# Nanobody substitutions against a Giardia THUMP protein

The target is a THUMP domain-containing protein from Giardia intestinalis.

Target sequence, possibly a single domain: MGKRWVHGRRRMQETGSSEKVPDGCNGILVTSACLDSRTVTKSVVRVLHDYVPAFSLLREECATLEDELAALTQDKGRLVAVPTGVRGFIFVGWARDPRYPDANTVVDCLRKALAEERSFYQVSRIYPVLVTSGFRTTEIHRGTNRVVSVYLGALENADSSIKDLYTKERPLLIKVSASVRHNTSCDVGVVEREVSNAALAAAQALGWHVSIMPAGSDAFLIINVCKTTTYYTMRGDDCKVSYAAVVSQ

Starting nanobody, numbered sequentially like the target: QVQLQESGGGLVQAGGSLRLSCTTSGLTFSNYDFSWFRQAPGEEREFVGAIYARSGSTDYADSVKGRFTISRDNAKNTFYLQMNSLKTEDTAVYYCAAIPVLLNVRSSNAAYWGQGTQVTVSS

The predicted pose of the binder on its target:
């Protein structure tokens, strides 16, 4: 009975060897002050299944060994929890597939779900990760180009005339923020500068008027480096989670 | 051709209630966050609240939290501002705005604006 073939789902929860967040991943990065990362991870996966309709069928409660083996061999439609190597930083990814919502939509669903809570395992931020890469300069340039292209493309898909709102006199204002954890070969100031330069170049190549600004921004380009993996987020806010106010009754 | 039209403004006594509507046409409703802004004479336009397309969640300025509610009716391409427990300091021109999803909800990111509706709260 409780024998877990869950270890047989090793692509999601593999241990040891070379398990790392693959390049080009899509998912969410969750930050928490809670020291029990395993409990936080399980809770995030549960909330994803409970509050994101497209994910409600991904958590299969396999009744037989055959069902578990079929789930393992197909490797489709799964939420994949991958260690970031940084305590309090949890990544959960899924396949790039039209059946599944984009990461920005998923984060919006989660933040709605959490608005009624006083606290959720001390989760402070939920980043929609649009791209992942390594941490070296050429990889960061490529990852930044990709995330900016995805973001600007999404704006244009939402409103094909939106680009016209931004001109030389009123550019799209982008705030660049980076954090680096557990990587002594990676300087946060260098990352911010390289990301800023790459973002400007990517936007200009797509015909957008943009400017990097430390405040008063229209869009946030957020970079998290955890060990050797870089996580790229771009959206209209800083991804901070807001909880319900304390009720004095 | 995109249009936003406010309605429901007027004169109301303090403590009273008023409901504003913003009817939209010519846009794909799900591609925009919708927001209410207001501007009193001699003041800068200020954020009142928003309803987010993707999550359906709402956000409010501290000065109106608990008194104002934003909702939407997808079938009518309309969103609303229900204002309860009105105060004289709520007197302003109220504007609805459409901000493309994935942009910060700010007046400078509004792709489309309504023409505004006056709300006057008398003591």
């Amino acid at each position: 009975m409780g024998k877990r073939w869950v270890h047989g789902r090793r692509r999601m929860q593999e241990t040891g060897s070379s398990e790392k967040v693959p390049d080009g991943c899509n998912g969410i990065l969750v930050t928490s002050a809670c020291l029990d990362s395993r409990t936080v991870t399980k809770s995030v996966v549960r909330v994803l299944h409970d509050y994101v309709p497209a994910f409600s069928l991904l958590r299969e409660e396999c009744a037989t060994l055959e069902d578990e083996l079929a789930a393992l061999t197909q490797d489709k439609g799964r939420l994949v929890a991958v260690p970031t190597g940084v305590r309090g930083f949890i990544f959960v990814g899924w396949a790039r597939d039209p059946r599944y919502p984009d990461a920005n939509t998923v984060v919006d669903c989660l933040r709605k779900a959490l608005a009624e809570e006083r606290s959720f395992y001390q989760v402070s931020r939920i980043y929609p990760v649009l791209v992942t890469s390594g941490f070296r300069t050429t990889e960061i340039h490529r990852g930044t180009n990709r995330v900016v292209s995805v973001y600007l493309g999404a704006l244009e898909n939402a409103d094909s005339s939106i680009k016209d709102l931004y001109t030389k006199e009123r550019p799209l204002l982008i705030k660049v923020s980076a954090s680096v954890r557990h990587n002594t070969s990676c300087d946060v100031g260098v990352v911010e500068r390289e990301v800023s330069n790459a973002a400007l170049a990517a936007a200009q190549a797509l015909g957008w008027h943009v400017s990097i600004m430390p405040a008063g921004s229209d869009a946030f380009l957020i970079i998290n480096v955890c060990k050797t993996t870089t996580y790229y987020t771009m959206r209209g806010d800083d991804c901070k989670v807001s909880y319900a106010a304390v009720v004095s009754q | 051709q995109v249009q936003l039209q406010e309605s429901g403004g007027g004169l109301v006594q303090a403590g009273g209630s008023l409901r504003l509507s913003c009817t939209t046409s010519g846009l794909t409703f799900s591609n925009y966050d919708f927001s209410w802004f207001r501007q009193a004479p001699g003041e800068e336009r200020e954020f009142v609240g928003a309803i987010y397309a993707r999550s359906g969640s709402t956000d409010y300025a501290d000065s109106v939290k608990g008194r104002f509610t934003i909702s939407r009716d997808n079938a009518k391409n309309t969103f609303y501002l229900q204002m309860n427990s009105l105060k004289t300091e709520d007197t302003a021109v109220y504007y609805c705005a459409a901000i493309p999803v994935l942009l910060n909800v700010r007046s400078s990111n509004a792709a489309y604006w309504g023409q505004g509706t006056q709300v006057t709260v008398s003591s």

All structures and binding outcomes here were computed, not measured.

## 1. N104D

With N104D in CDR3, predicted binding was stronger. The binder's Asn104 had hydrogen-bonded to the backbone of target Ser217. Aspartate gave that up, kept the backbone pairing with Asp218 and added packing against Phe220 and Gly236. Binder Ser107 also gained a hydrogen bond to Asp218, so a resettled loop may explain the benefit. This became the working design.

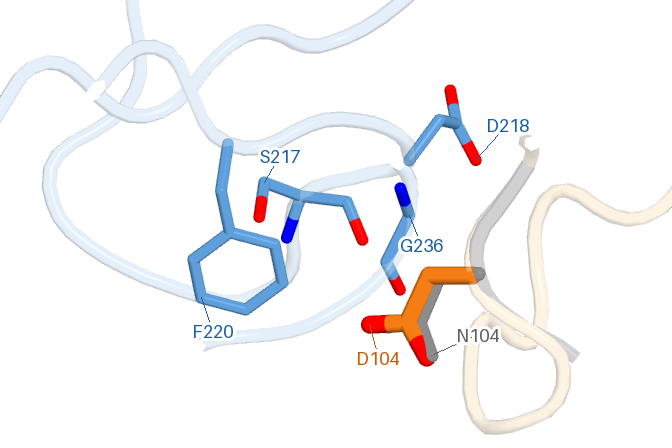
N104D beside target Ser217, Asp218, Phe220 and Gly236, with the old side chain gray, the new one orange and target residues blue. Only one of the repeated predictions is pictured each time, with dashes for its possible hydrogen bonds; the text goes by what most predictions agree on, which may be fewer bonds.

## 2. N109D

The CDR3 substitution N109D was predicted to diminish binding sharply. Binder Asn109 had hydrogen-bonded to target Arg170, Asp218 and the Pro171 backbone. Aspartate cannot donate hydrogen bonds from its side chain and would bring negative charge near Asp218. That is a plausible cause, though the variant gave no reliable pose to inspect. Asn109 stayed.

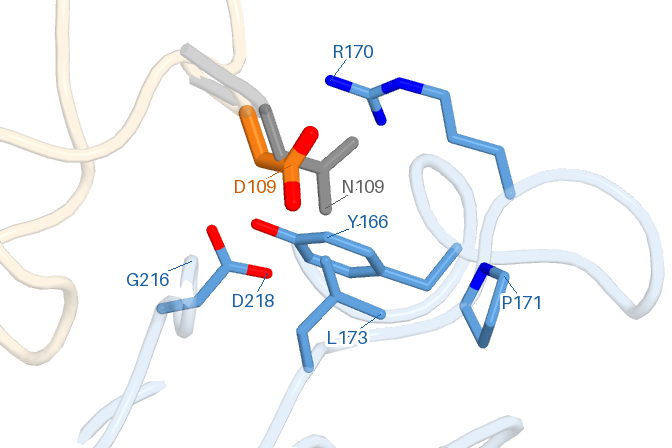
N109D overlaid on the earlier pose, near target Arg170, Pro171 and Asp218.

## 3. L103Y, N109K and Y112K

Together, L103Y, N109K and Y112K in CDR3 were expected to hurt greatly. Binder Leu103 had rested against target Leu155 and Asp218, and Tyr112 against Leu165, while Asn109 supplied hydrogen bonds. The variant could not be placed with confidence, and no single substitution could be blamed. All were discarded.

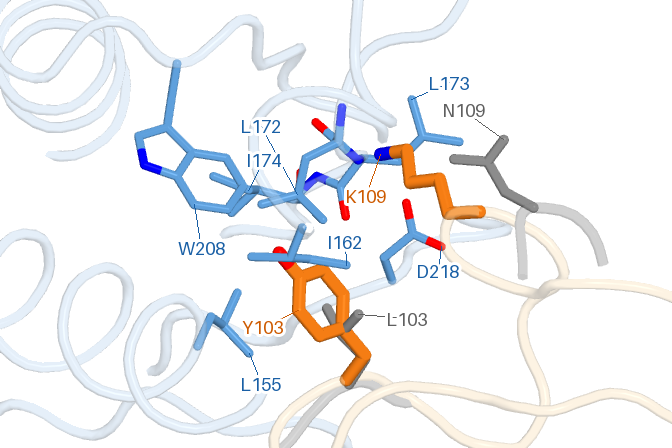
N109K and L103Y overlaid on the earlier pose, near target Leu155, Leu173 and Asp218.

## 4. N31L, S55Q and A111E

Predicted binding was far weaker with N31L, S55Q and A111E, one in each CDR. Leucine could not replace the side-chain hydrogen bond from binder Asn31 to the backbone of target Ala158, while Ser55 and Ala111 had only grazed the target. No dependable pose emerged, leaving the cause open, and the working design stood.

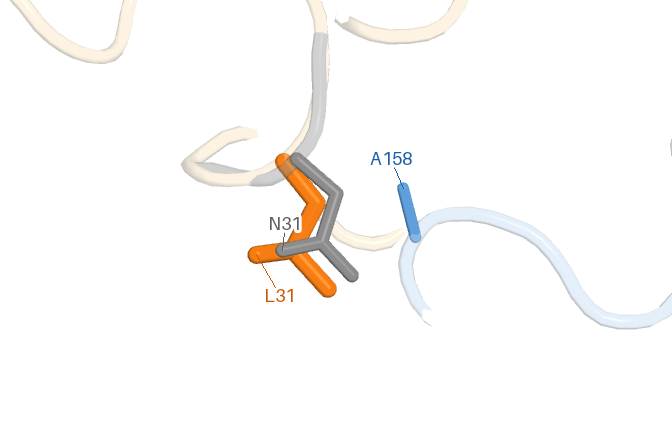
N31L overlaid on the earlier pose, beside target Ala158.

## 5. A111P

A111P in CDR3 was predicted to boost binding. Alanine had only brushed target Leu165, whereas proline's nonpolar ring packed against it. Binder Leu102 gained contact with target Ala154 and Leu155, and Leu103 with Tyr166. This packing, perhaps aided by a stiffer loop, apparently outweighed the hydrogen bonds lost by binder Asn31, Tyr32 and Arg54. Pro111 was carried forward.

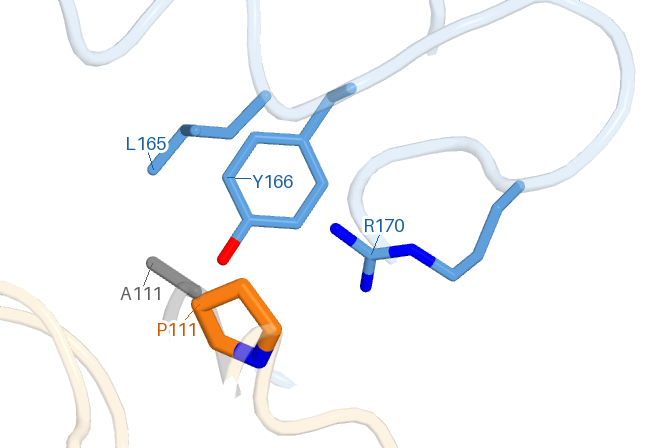
A111P beside target Leu165, Tyr166 and Arg170.

## 6. R54K, D104S and P111A

Combining R54K in CDR2 with D104S and P111A made predicted binding weaker. In a shifted pose, binder Lys54 touched target Asp108, and Ser104 hydrogen-bonded to the backbones of Ser217, Asp218 and Gly236 but left Phe220. The packing gained with Pro111 disappeared, which may have mattered, although the substitutions were not separated. None was kept.

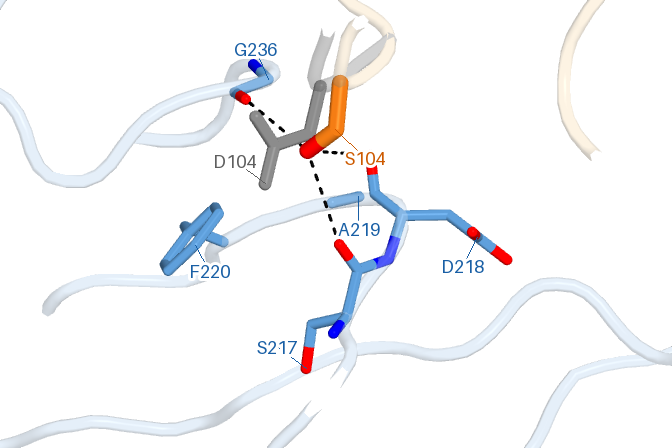
D104S beside target Ser217, Asp218, Phe220 and Gly236.

## 7. N109I

N109I was expected to hurt. Isoleucine kept the backbone hydrogen bond to target Arg170, but lost asparagine's bonds to Pro171 and Asp218 and its packing on Leu173. A purely nonpolar side chain seemed poorly matched to these polar partners, so the working design retained Asn109.

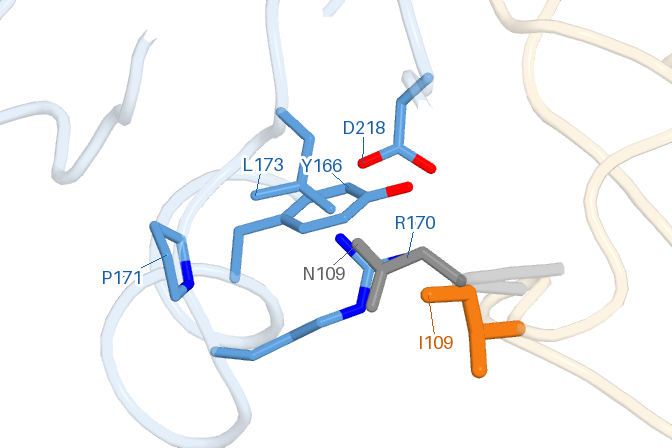
N109I among target Arg170, Pro171, Leu173 and Asp218.

## 8. L103Q, D104E and V105I

The adjacent substitutions L103Q, D104E and V105I were predicted to diminish binding severely. Binder Leu103 had nestled among target Leu155, Tyr166 and Leu172, an unpromising site for polar glutamine. Glutamate lengthened a side chain already against Phe220, while Val105 had made no lasting contact. Without a trustworthy pose, these remained suspicions, and the variant was dropped.

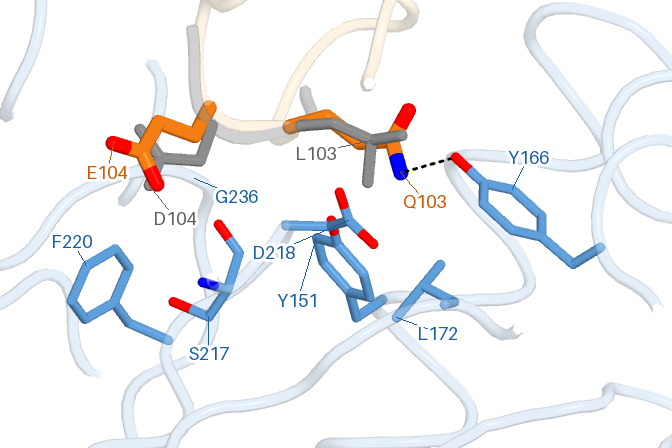
L103Q and D104E near target Tyr166, Leu172, Asp218 and Phe220.

## 9. S107K

With S107K in CDR3, predicted binding was much weaker. Binder Ser107 had hydrogen-bonded to target Asp218 and the Ser217 backbone. Lysine merely lay against Gly216 and Ser217, forming no salt bridge despite the nearby acid. The site appeared to need a short hydrogen-bonding group more than an opposite charge, and serine remained.

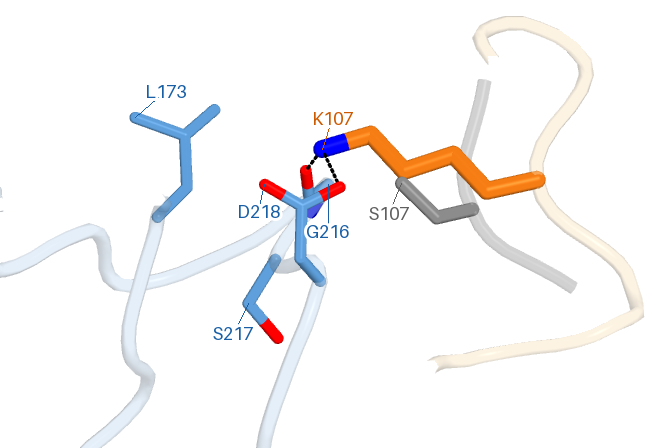
S107K beside target Gly216, Ser217 and Asp218.

## 10. S57T, D104N and A110P

S57T, D104N and A110P together were expected to help. The binder's restored Asn104 regained its hydrogen bond to the backbone of target Ser217 while keeping Phe220 and Gly236 close. Binder Ser107 traded Ser217 for Gly216, which Ser108 also engaged. Thr57 in CDR2 made no stable contact, and Pro110, like alanine, only skimmed target Arg170.

Proline may have steadied CDR3, but credit could not be divided. All entered the working design, suggesting that aspartate's earlier advantage depended on context or was outweighed here.

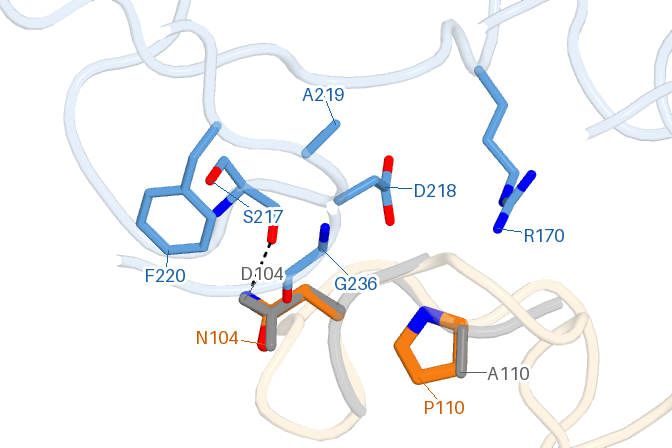
D104N and A110P near target Arg170, Ser217, Asp218 and Phe220.

## 11. S108Y

S108Y left predicted binding about the same. Tyrosine replaced serine's side-chain hydrogen bond to target Gly216 with packing, and the backbone pairing survived. That pairing probably mattered more than the side chain. Binder Ser108 was retained.

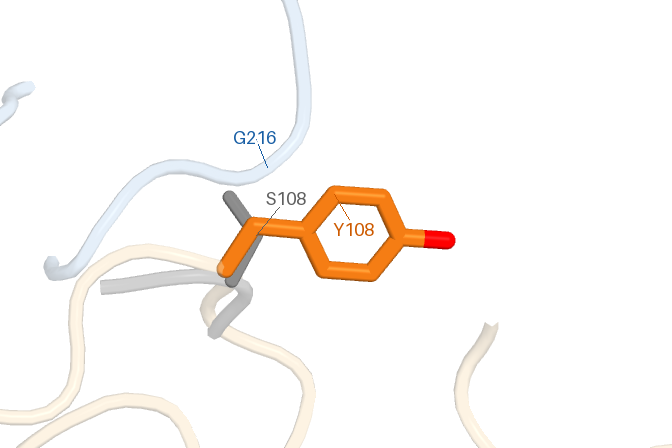
S108Y beside target Gly216.

## 12. L102W, S107L and S108V

Predicted binding was weaker with L102W, S107L and S108V. The pose moved, and binder Trp102 lay against target Asn104, Asp108 and Tyr151 instead of Ala154 and Leu155. Leu107 lacked serine's hydrogen bonds to target Gly216 and Asp218, and Val108 lost regular contact. The result fitted a need for serine at 107 without isolating it, and the variant was set aside.

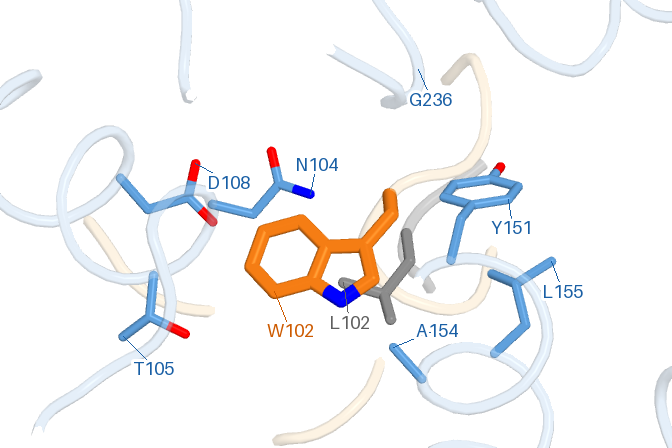
L102W among target Asn104, Asp108, Tyr151, Ala154 and Leu155.

## 13. S55Q, L103M and N109Y

S55Q, L103M and N109Y were expected to make little difference overall. In an altered pose, binder Met103 kept target Leu155 but lost Tyr166 and Leu172, and Tyr109 gave up asparagine's hydrogen bonds. Binder Gln55 reached target Cys109, and CDR1 regained Ala158 and Asp159, possibly compensating. The working design was unchanged.

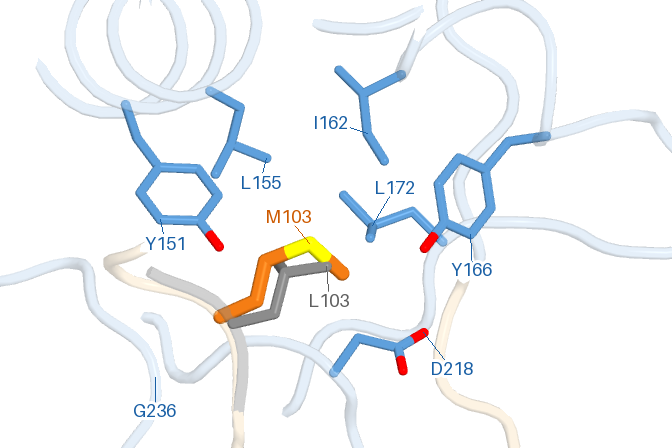
L103M near target Leu155, Tyr166, Leu172 and Asp218.

## 14. S108Q

Under S108Q, predicted binding held roughly level. Like tyrosine, glutamine packed against target Gly216 and preserved the backbone pairing while losing serine's side-chain bond. This again suggested a tolerant position, and serine stayed.

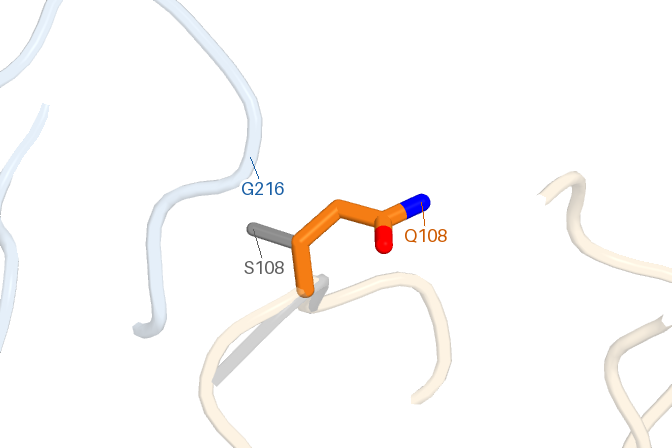
S108Q beside target Gly216.

## 15. N109R

N109R was predicted to leave binding essentially unchanged. Arginine preserved asparagine's backbone hydrogen bond to target Arg170 and its bond to Pro171, and formed a salt bridge with Asp218. However, it also put positive charge near Arg170, and binder Leu102 and Leu103 lost some packing. Gains and losses may have cancelled, and it was not adopted.

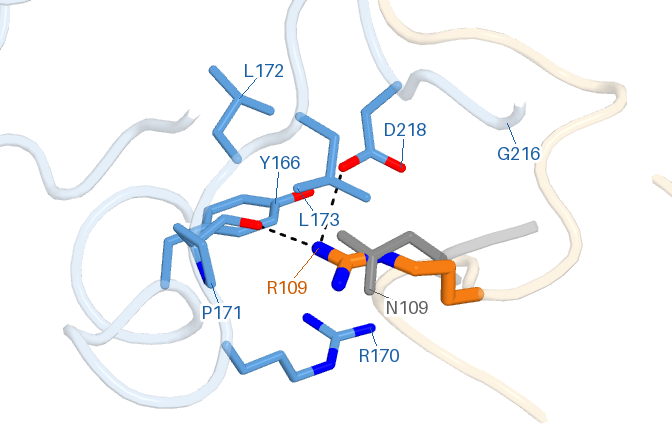
N109R among target Arg170, Pro171, Leu173 and Asp218.

## What this target wants from a binder

The best design came from variant 10 and differed from the start by S57T, A110P and A111P. Its predicted binding was far stronger, with a confidently modelled interface.

Final sequence: QVQLQESGGGLVQAGGSLRLSCTTSGLTFSNYDFSWFRQAPGEEREFVGAIYARSGTTDYADSVKGRFTISRDNAKNTFYLQMNSLKTEDTAVYYCAAIPVLLNVRSSNPPYWGQGTQVTVSS

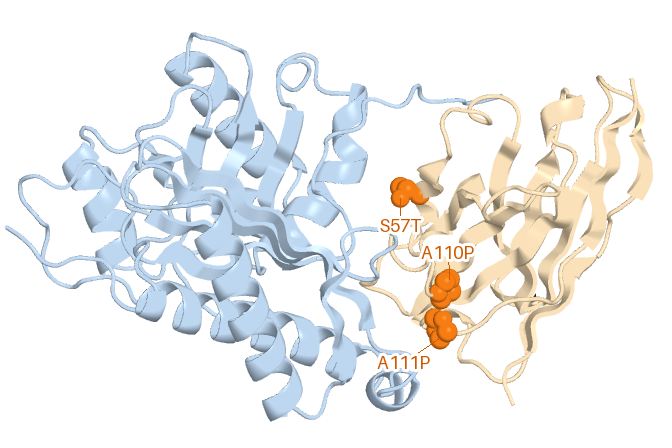
The final complex, with the target pale blue, the binder pale orange and side chains that differ from the start as orange spheres.

The predictions favored an interface carried by CDR3, with nonpolar side chains facing the target's helical surface and its neighbors. Binder Pro100 met target Ile162, Leu102 met Ala154 and Leu155, Leu103 met Leu155, Tyr166 and Leu172, and Pro111 met Leu165. Restoring CDR1 contacts at the expense of this packing never improved predicted binding.

Around the target's Gly216–Asp218 loop, they favored compact polar side chains: asparagine or aspartate at binder position 104, serine at 107 and asparagine at 109, where arginine was also tolerated. Position 108 accepted tyrosine or glutamine with its backbone pairing intact.

The clearest substitutions to avoid, by these predictions, were lysine at 107 and aspartate or isoleucine at 109. Tryptophan at 102 and glutamine or tyrosine at 103 were also suspect, but appeared only in combinations.